A tryptophan on a β-strand, among leucines and valines, was the most distinctive residue of the site studied on a bacterial cupin type-2 domain-containing protein. All structures and effects described here came from computational prediction and assessment of the interface, not from measurement.

Target sequence: MSDSPTKHDRSATTGPVGDDREVDVEIVRGRAPEGTPTQVRSDTFTGTVYGDPVLPATDGTTIGSVTFTPGARTYWHSHTAGQLLVVTAGLGWVCTKGSTPEVVRAGDLIWVPPGEEHWHGGTADTIMTHLAVSLGPTNWADEVAQHDYLSREDT

Starting minibinder, 65 residues: GDEERERLKIIAFVVALYLYRDTLDEEEVEALFEEFVKGRNYSPSEFVRDFIDFLRYYARAKYGV

A model of the two together, with the target as the first chain:
């Protein structure tokens, strides 16, 4: 047997043997409402982007999980009170206005300060999923043109 | 204000969930948030940076992670 499933090892519990109902896989439910369908994001995104809501807009705050297909990205935008991105899977890019795109990957936490115009998305060749905690109203600006999207030297 | 404090609290829960979901529960995160902000004012950027460091310190000290 080459590998025990990493899932089994991931849920390594130090508790007593004998909890038979959760022997192999332990599922701890996240905050997303059960049964909420994945949404296609189109109005302020380029390419194919999917969203899974976590917290609908409440006092100007939204929380959603966003998945970018390769080449897909947000338009340029800012949030009046800032935005926290938590990359949960894959490899992507984040770019602030006036800078070059920076690589982000699963496990990264990205804070975008209030009012900072930026975009984020997958790389040209990879999927990226992140949680987006958007604080305050969103100011959407222009689409990120392909040449700007590809302006950095990829590492 | 009250709105900014609530935003910081949301940040605190998201950060704690993603860094320590298997270690900290909701009541503990709330208590840590209240202790962290007690008697202090934070800009959002300062809070994000400093609260992450606080959580790492706390988790290491209490749970060894």
């Amino acid at each position: 047997m080459s590998d025990s499933p990493t899932k089994h090892d991931r849920s390594a519990t130090t508790g007593p043997v004998g909890d038979d109902r959760e022997v192999d896989v332990e599922i701890v439910r996240g905050r997303a409402p059960e049964g909420t369908p994945t949404q296609v994001r189109s109005d302020t995104f380029t390419g194919t982007v999917y969203g899974d809501p976590v917290l609908p807009a409440t006092d100007g705050t939204t929380i959603g999980s966003v998945t970018f297909t390769p080449g897909a990205r947000t338009y340029w935008h800012s949030h009046t009170a800032g935005q926290l991105l938590v990359v949960t899977a894959g490899l992507g890019w984040v770019c602030t206005k006036g800078s070059t795109p920076e690589v982000v990957r699963a496990g990264d936490l990205i804070w975008v300060p209030p009012g900072e115009e930026h975009w984020h998305g997958g790389t040209a060749d990879t999927i990226m999923t992140h949680l987006a905690v958007s604080l305050g109203p969103t100011n959407w600006a222009d689409e990120v043109a392909q040449h700007d999207y590809l302006s950095r030297e990829d590492t | 204000g009250d709105e900014e404090r609530e935003r910081l609290k949301i940040i605190a829960f998201v950060v704690a969930l993603y860094l320590y979901r298997d270690t900290l529960d909701e009541e503990e995160v709330e208590a840590l948030f209240e202790e962290f902000v007690k008697g202090r004012n934070y800009s959002p950027s300062e809070f994000v940076r400093d609260f992450i460091d606080f959580l790492r310190y706390y988790a290491r000290a209490k749970y060894g992670v």

In the starting model, binder helix 1 lay across the target strands. Its R7 rested against target A81 and L135, I10 against target T61, and I11 against target W111 and L135. Further along, V14 met target L84 and V133, Y18 met target V86, and L19 met target L109. From binder helix 3, P44 and V48 contacted target W111, S45 hydrogen-bonded to it, and I52 reached target L109. Every change was made in the binder, and each design was compared with the parent sequence, meaning the best one up to that point.

## Design 1

Introduced into the starting sequence, E to Q at position 3 and Y to F at position 18 produced a predicted gain in binding. Binder Q3 grazed target D59, whereas E3 had lacked a steady partner. Binder F18 kept the contact with target V86 and added G107 and L109. Losing the hydroxyl may have suited this nonpolar patch, and losing a negative charge may have eased the approach to the aspartate, but the effects were not separated. Both changes were carried forward.

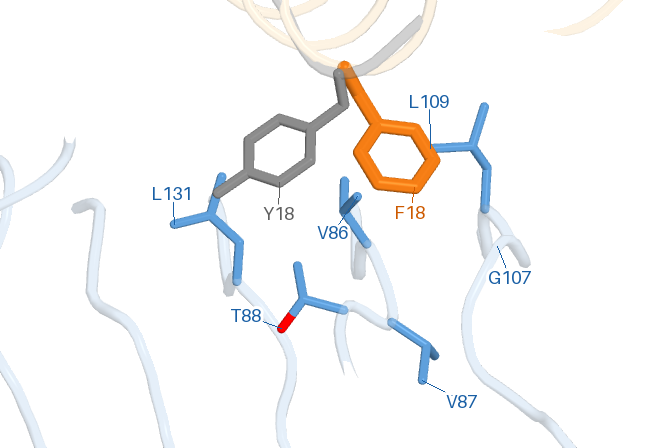
Y to F at position 18, with the old side chain in gray, the new one in orange, and target residues including V86, G107 and L109 in blue. Dashes in these pictures mark polar contacts in a single prediction; the text goes by what most predictions agree on, which may be fewer bonds.

## Design 2

Incorporating R to F at position 7 and F to A at position 13 sharply reduced predicted affinity. No reliable binding arrangement emerged. Binder R7 had lain against target A81 and L135, where a rigid ring might fit less readily than a flexible chain. Binder F13 had made no steady target contact, so any effect of shortening it may have been indirect.

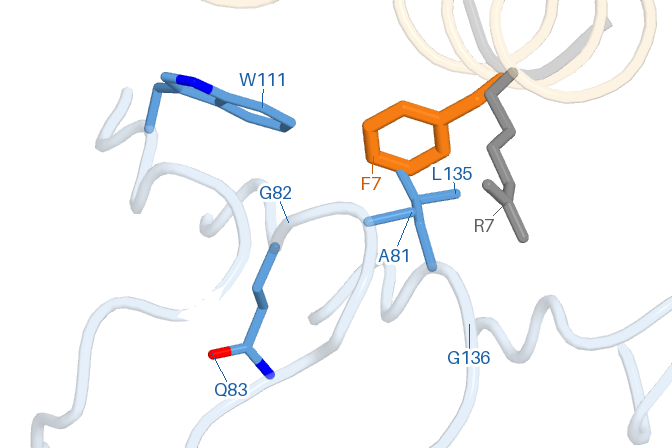
R to F at position 7, overlaid on the parent pose near target A81, W111 and L135.

## Design 3

The changes were I to E at position 11 and V to L at position 48, and the modelled hold on the target was far looser. Both original residues had contacted target W111, and binder I11 had also met target L135. The variant could not be placed with confidence. Burying a carboxylate among nonpolar groups is generally costly, although the larger leucine could also have crowded the tryptophan.

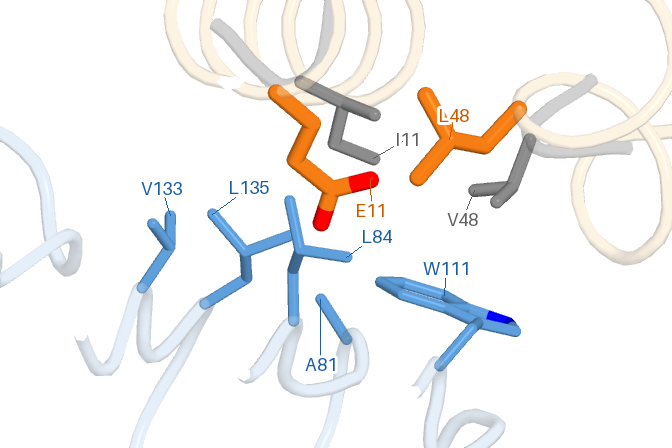
I to E at position 11 and V to L at position 48, overlaid on the parent pose near target L84, W111 and L135.

## Design 4

Under F to Y at position 18 and V to L at position 48, the predicted interface became much weaker. The binder had no well-defined position on the target. Because tyrosine at position 18 had been compatible with the starting complex, suspicion fell mainly on binder L48, which may have needed more room than valine had beside target W111.

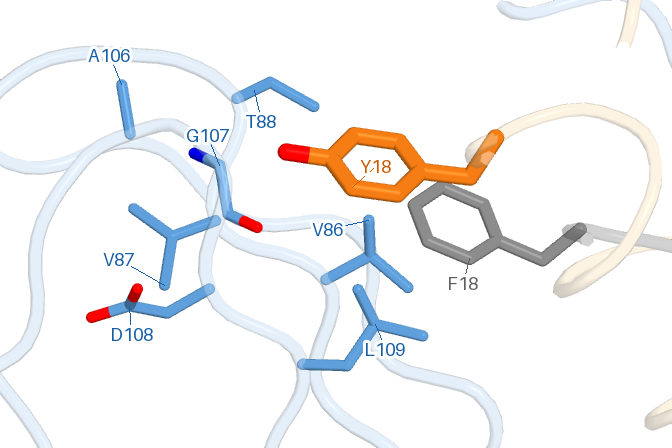
F to Y at position 18, near target V86, G107 and L109.

## Design 5

For predicted binding, I to V at position 11 with S to G at position 45 was detrimental. Binder V11 still reached target L135 but lost W111. Binder G45 only brushed target W111 and P113, without the hydrogen bond that serine had made. Both changes thus withdrew contact from the tryptophan, a plausible cause of the loss.

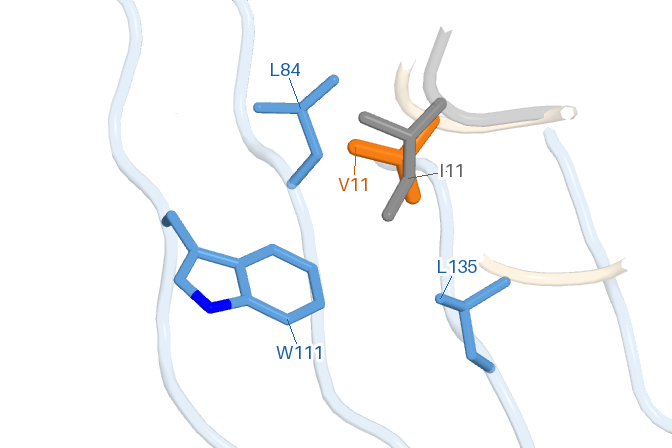
I to V at position 11, near target L84, W111 and L135.

## Design 6

The variant with I to M at position 11 and F to I at position 18 was judged far worse than the parent sequence in computed binding. Its placement was uncertain. Both replacements were hydrophobic, which suggested that shape also mattered, whether beside target W111 and L135, on the patch formed by target V86, G107 and L109, or at both.

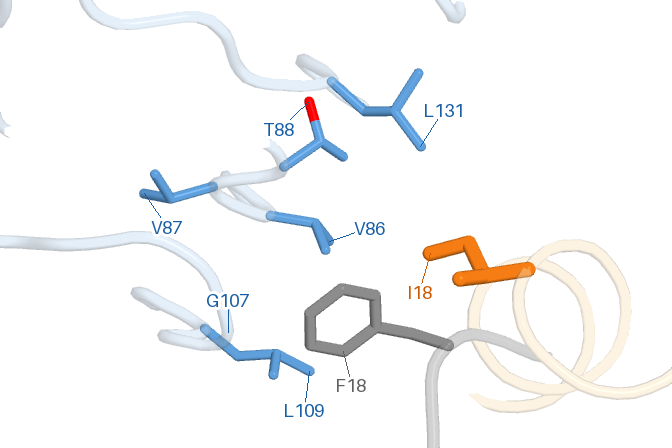
F to I at position 18, near target V86, G107 and L109.

## Design 7

Introduced into the parent sequence, F to V at position 18 and S to I at position 45 produced a large predicted loss in binding. No dependable model of the complex resulted. Valine was probably too short to span target V86, G107 and L109 as the ring had, and an isoleucine side chain could not replace serine's hydrogen bond to target W111. Either change could have been responsible.

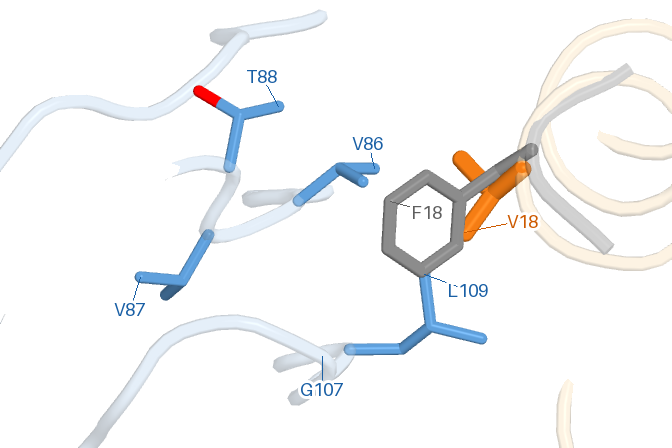
F to V at position 18, overlaid on the parent pose near target V86, G107 and L109.

## Design 8

Incorporating F to I at position 18 and L to K at position 19 greatly lowered the expected affinity. Both original side chains had leaned on target L109, and the variant found no convincing fit. Removing the ring while placing a charge next to it may have left this nonpolar part of the target poorly matched.

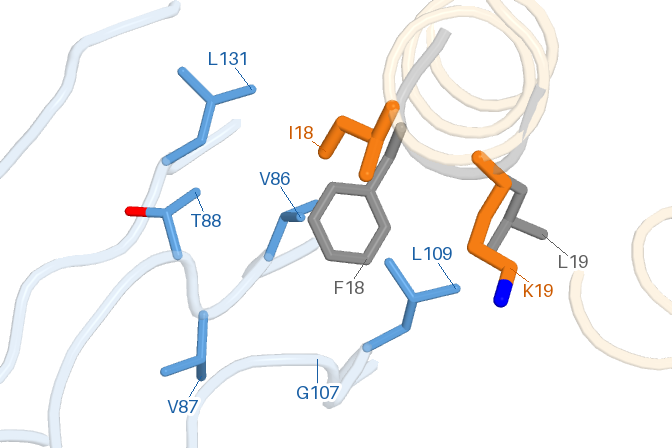
F to I at position 18 and L to K at position 19, overlaid on the parent pose near target V86, G107 and L109.

## Design 9

With V to L at position 14 and I to L at position 52, the binder's predicted hold was far looser. Binder V14 had sat against target L84 and V133, while I52 only skimmed target L109 in the parent sequence. The new contacts could not be established. Extra bulk at position 14 may have lifted the helix off the strands, though an effect of position 52 was not excluded.

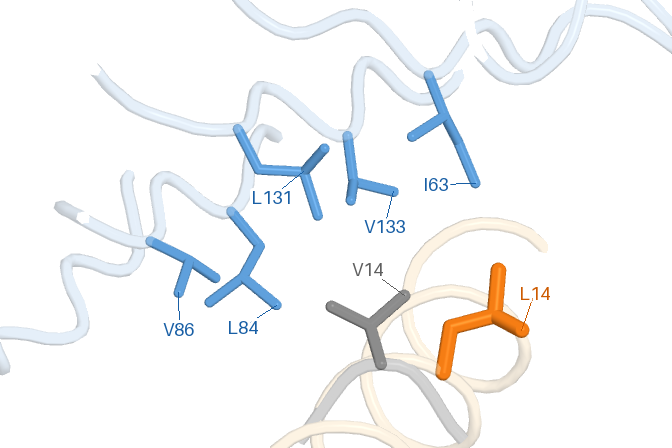
V to L at position 14, overlaid on the parent pose near target I63, L84 and V133.

## Design 10

Under R to I at position 7 and I to F at position 11, the computed interface became much weaker. Binder R7 and I11 had shared target L135, and the variant's orientation was unresolved. Phenylalanine may have been too large for the space by target W111 and L135, or isoleucine a poor substitute for the long, polar-tipped arginine.

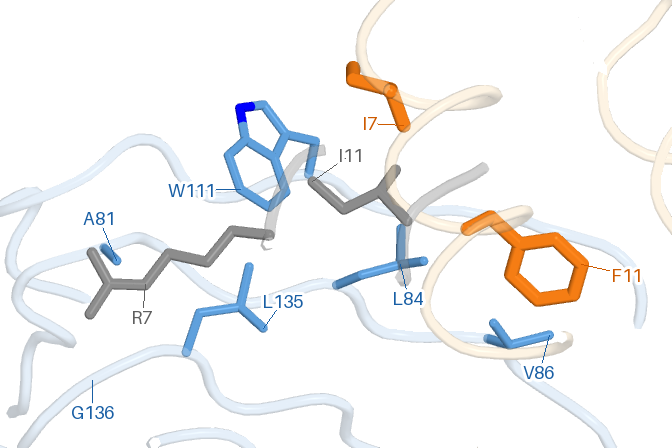
I to F at position 11 and R to I at position 7, near target A81, W111 and L135.

## Design 11

R to Q at position 7 with P to N at position 44 was predicted to be beneficial for binding. Binder Q7 stayed against target L135 but gave up A81. Binder N44 retained proline's contact with target W111 and added a hydrogen bond to the backbone of target A81. Asparagine offers hydrogen-bonding groups that proline lacks, which may explain the gain, although neither change was tested alone. Both entered the parent sequence.

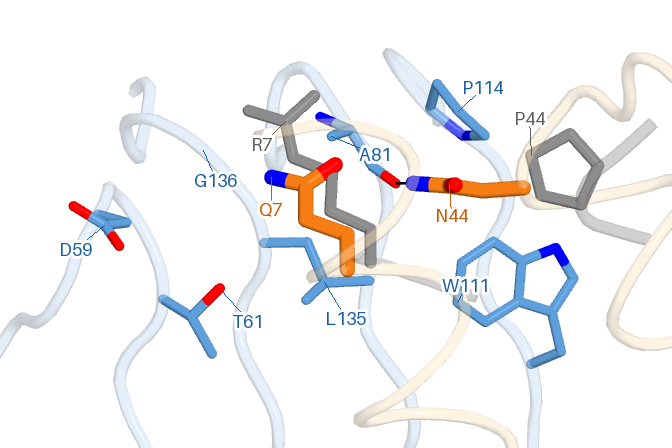
R to Q at position 7 and P to N at position 44, near target A81, W111 and L135.

## Design 12

Compared with the new parent sequence, the variant carrying N to G at position 44 and S to T at position 45 was predicted to bind far worse. It yielded no trustworthy bound structure. Glycine removed the asparagine that had bridged target A81 and W111 and may have loosened binder helix 3. Threonine kept a hydroxyl, but its added methyl group could have interfered beside the tryptophan.

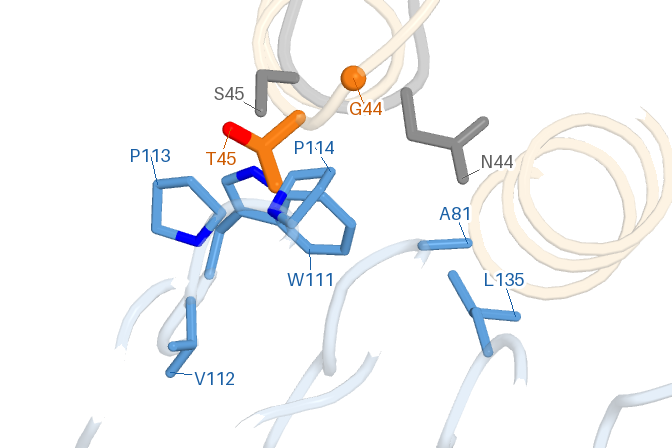
S to T at position 45 and N to G at position 44, overlaid on the parent pose near target A81, W111 and P113.

## Design 13

Introducing L to F at position 19 and V to L at position 48 produced a large loss in modelled binding. The changes enlarged side chains that had met target L109 and W111, respectively, and the binder could not be reliably positioned. Leucine at position 48 had now fared badly with three different partner changes, consistent with limited room there, though not proof of it.

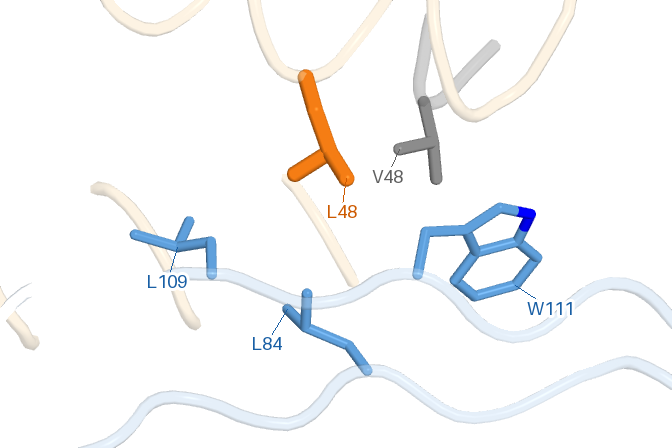
V to L at position 48, near target L84, L109 and W111.

## Design 14

Incorporating I to W at position 11 and F to E at position 18 cut predicted affinity severely. No clear binding mode was found. A bulky indole probably fitted poorly where isoleucine had met target W111 and L135, while glutamate offered a charge where target V86 and L109 had met a nonpolar ring. Their separate costs remained unknown.

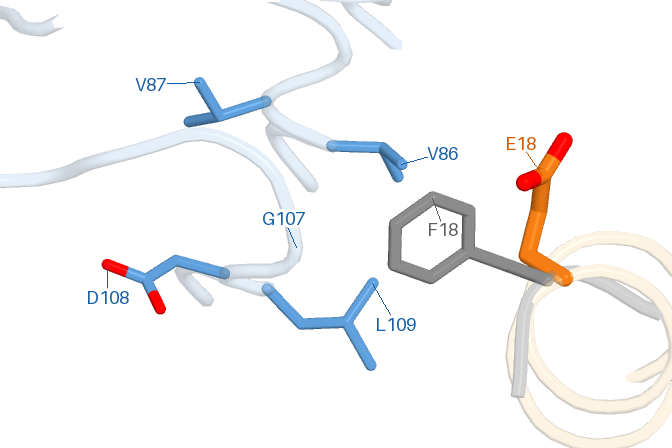
F to E at position 18, overlaid on the parent pose near target V86, G107 and L109.

## Design 15

The changes were E to R at position 6 and I to L at position 11, and the predicted hold on the target was tighter. Binder E6 had lacked a stable target contact, whereas R6 formed a salt bridge with target D59. Binder L11 kept target W111 and L135 and also reached L84. Complementary charge and different branching at the same side-chain size could each have helped. Both changes were retained in the parent sequence.

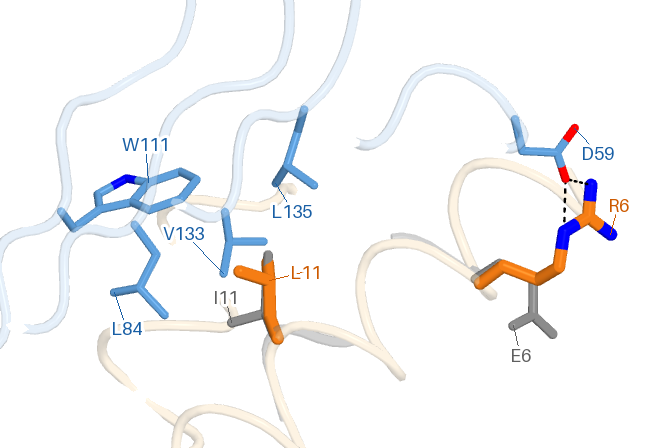
I to L at position 11 and E to R at position 6, near target D59, L84, W111 and L135.

## Design 16

Under F to W at position 18 and S to W at position 45, the modelled interface became much weaker. Binder W18 kept the earlier contacts, added target T88 and hydrogen-bonded to the backbone of target G107. Binder W45 lay against target W111 and P113 but lost serine's hydrogen bond. That loss may have mattered, but the contacts alone did not explain so large a decline.

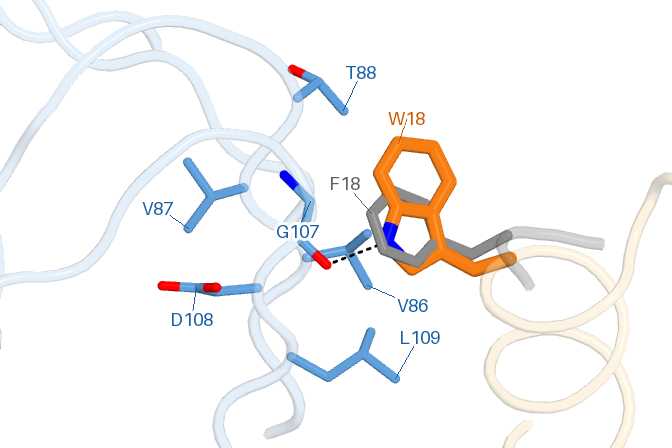
F to W at position 18, near target V86, T88, G107 and L109.

## Design 17

For computed binding, Q to A at position 7 with V to L at position 15 was strongly detrimental. The complex was too uncertain for contacts to be assigned. Alanine may have fallen short of target L135, which glutamine had reached. Binder V15 had only lightly touched target L84, but a larger residue there might have disturbed the interface or the binder's own fold.

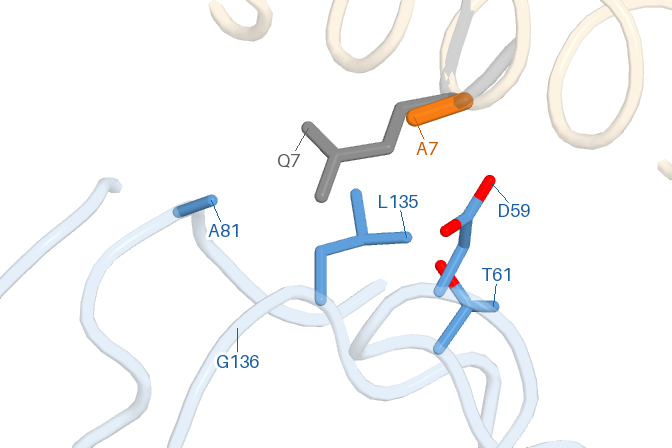
Q to A at position 7, overlaid on the parent pose near target T61, A81 and L135.

## What the predictions favored

Design 15 was the best overall, with a confidently modelled interface and far better predicted binding than the start. It carried E to Q at position 3, E to R at position 6, R to Q at position 7, I to L at position 11, Y to F at position 18 and P to N at position 44.

Final sequence: GDQERRQLKILAFVVALFLYRDTLDEEEVEALFEEFVKGRNYSNSEFVRDFIDFLRYYARAKYGV

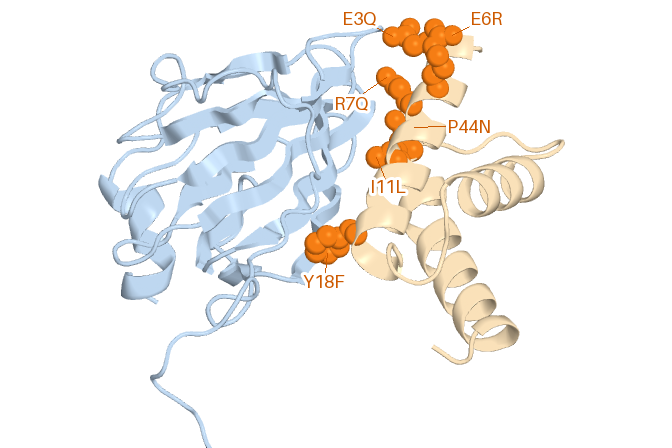
The whole final complex, with the target in pale blue, the binder in pale orange, and side chains that differ from the start as orange spheres.

The predictions favored a closely fitted nonpolar face on binder helix 1. It had leucine at position 11 against target L84, W111 and L135, a compact valine at 14 against target L84 and V133, phenylalanine at 18 across target V86, G107 and L109, and leucine at 19 on target L109. Binder I10 and Q7 extended this face to target T61 and L135, respectively.

Around target W111, the favored binder residues were a small hydrogen-bonding serine at 45, valine at 48, and asparagine at 44, which also bonded to the backbone of target A81. At the target's D59 loop, neutral or positive side chains were preferred to glutamates, with binder Q3 bonding to that residue's backbone and R6 pairing with its charge.

Because changes came in pairs, preferences at single positions remained inferences. Within that limit, the predictions argued against charge at binder positions 11, 18 and 19, added bulk at 14 and 48, aromatic or shortened side chains at 11, replacing the phenyl ring at 18, and giving up the serine at 45.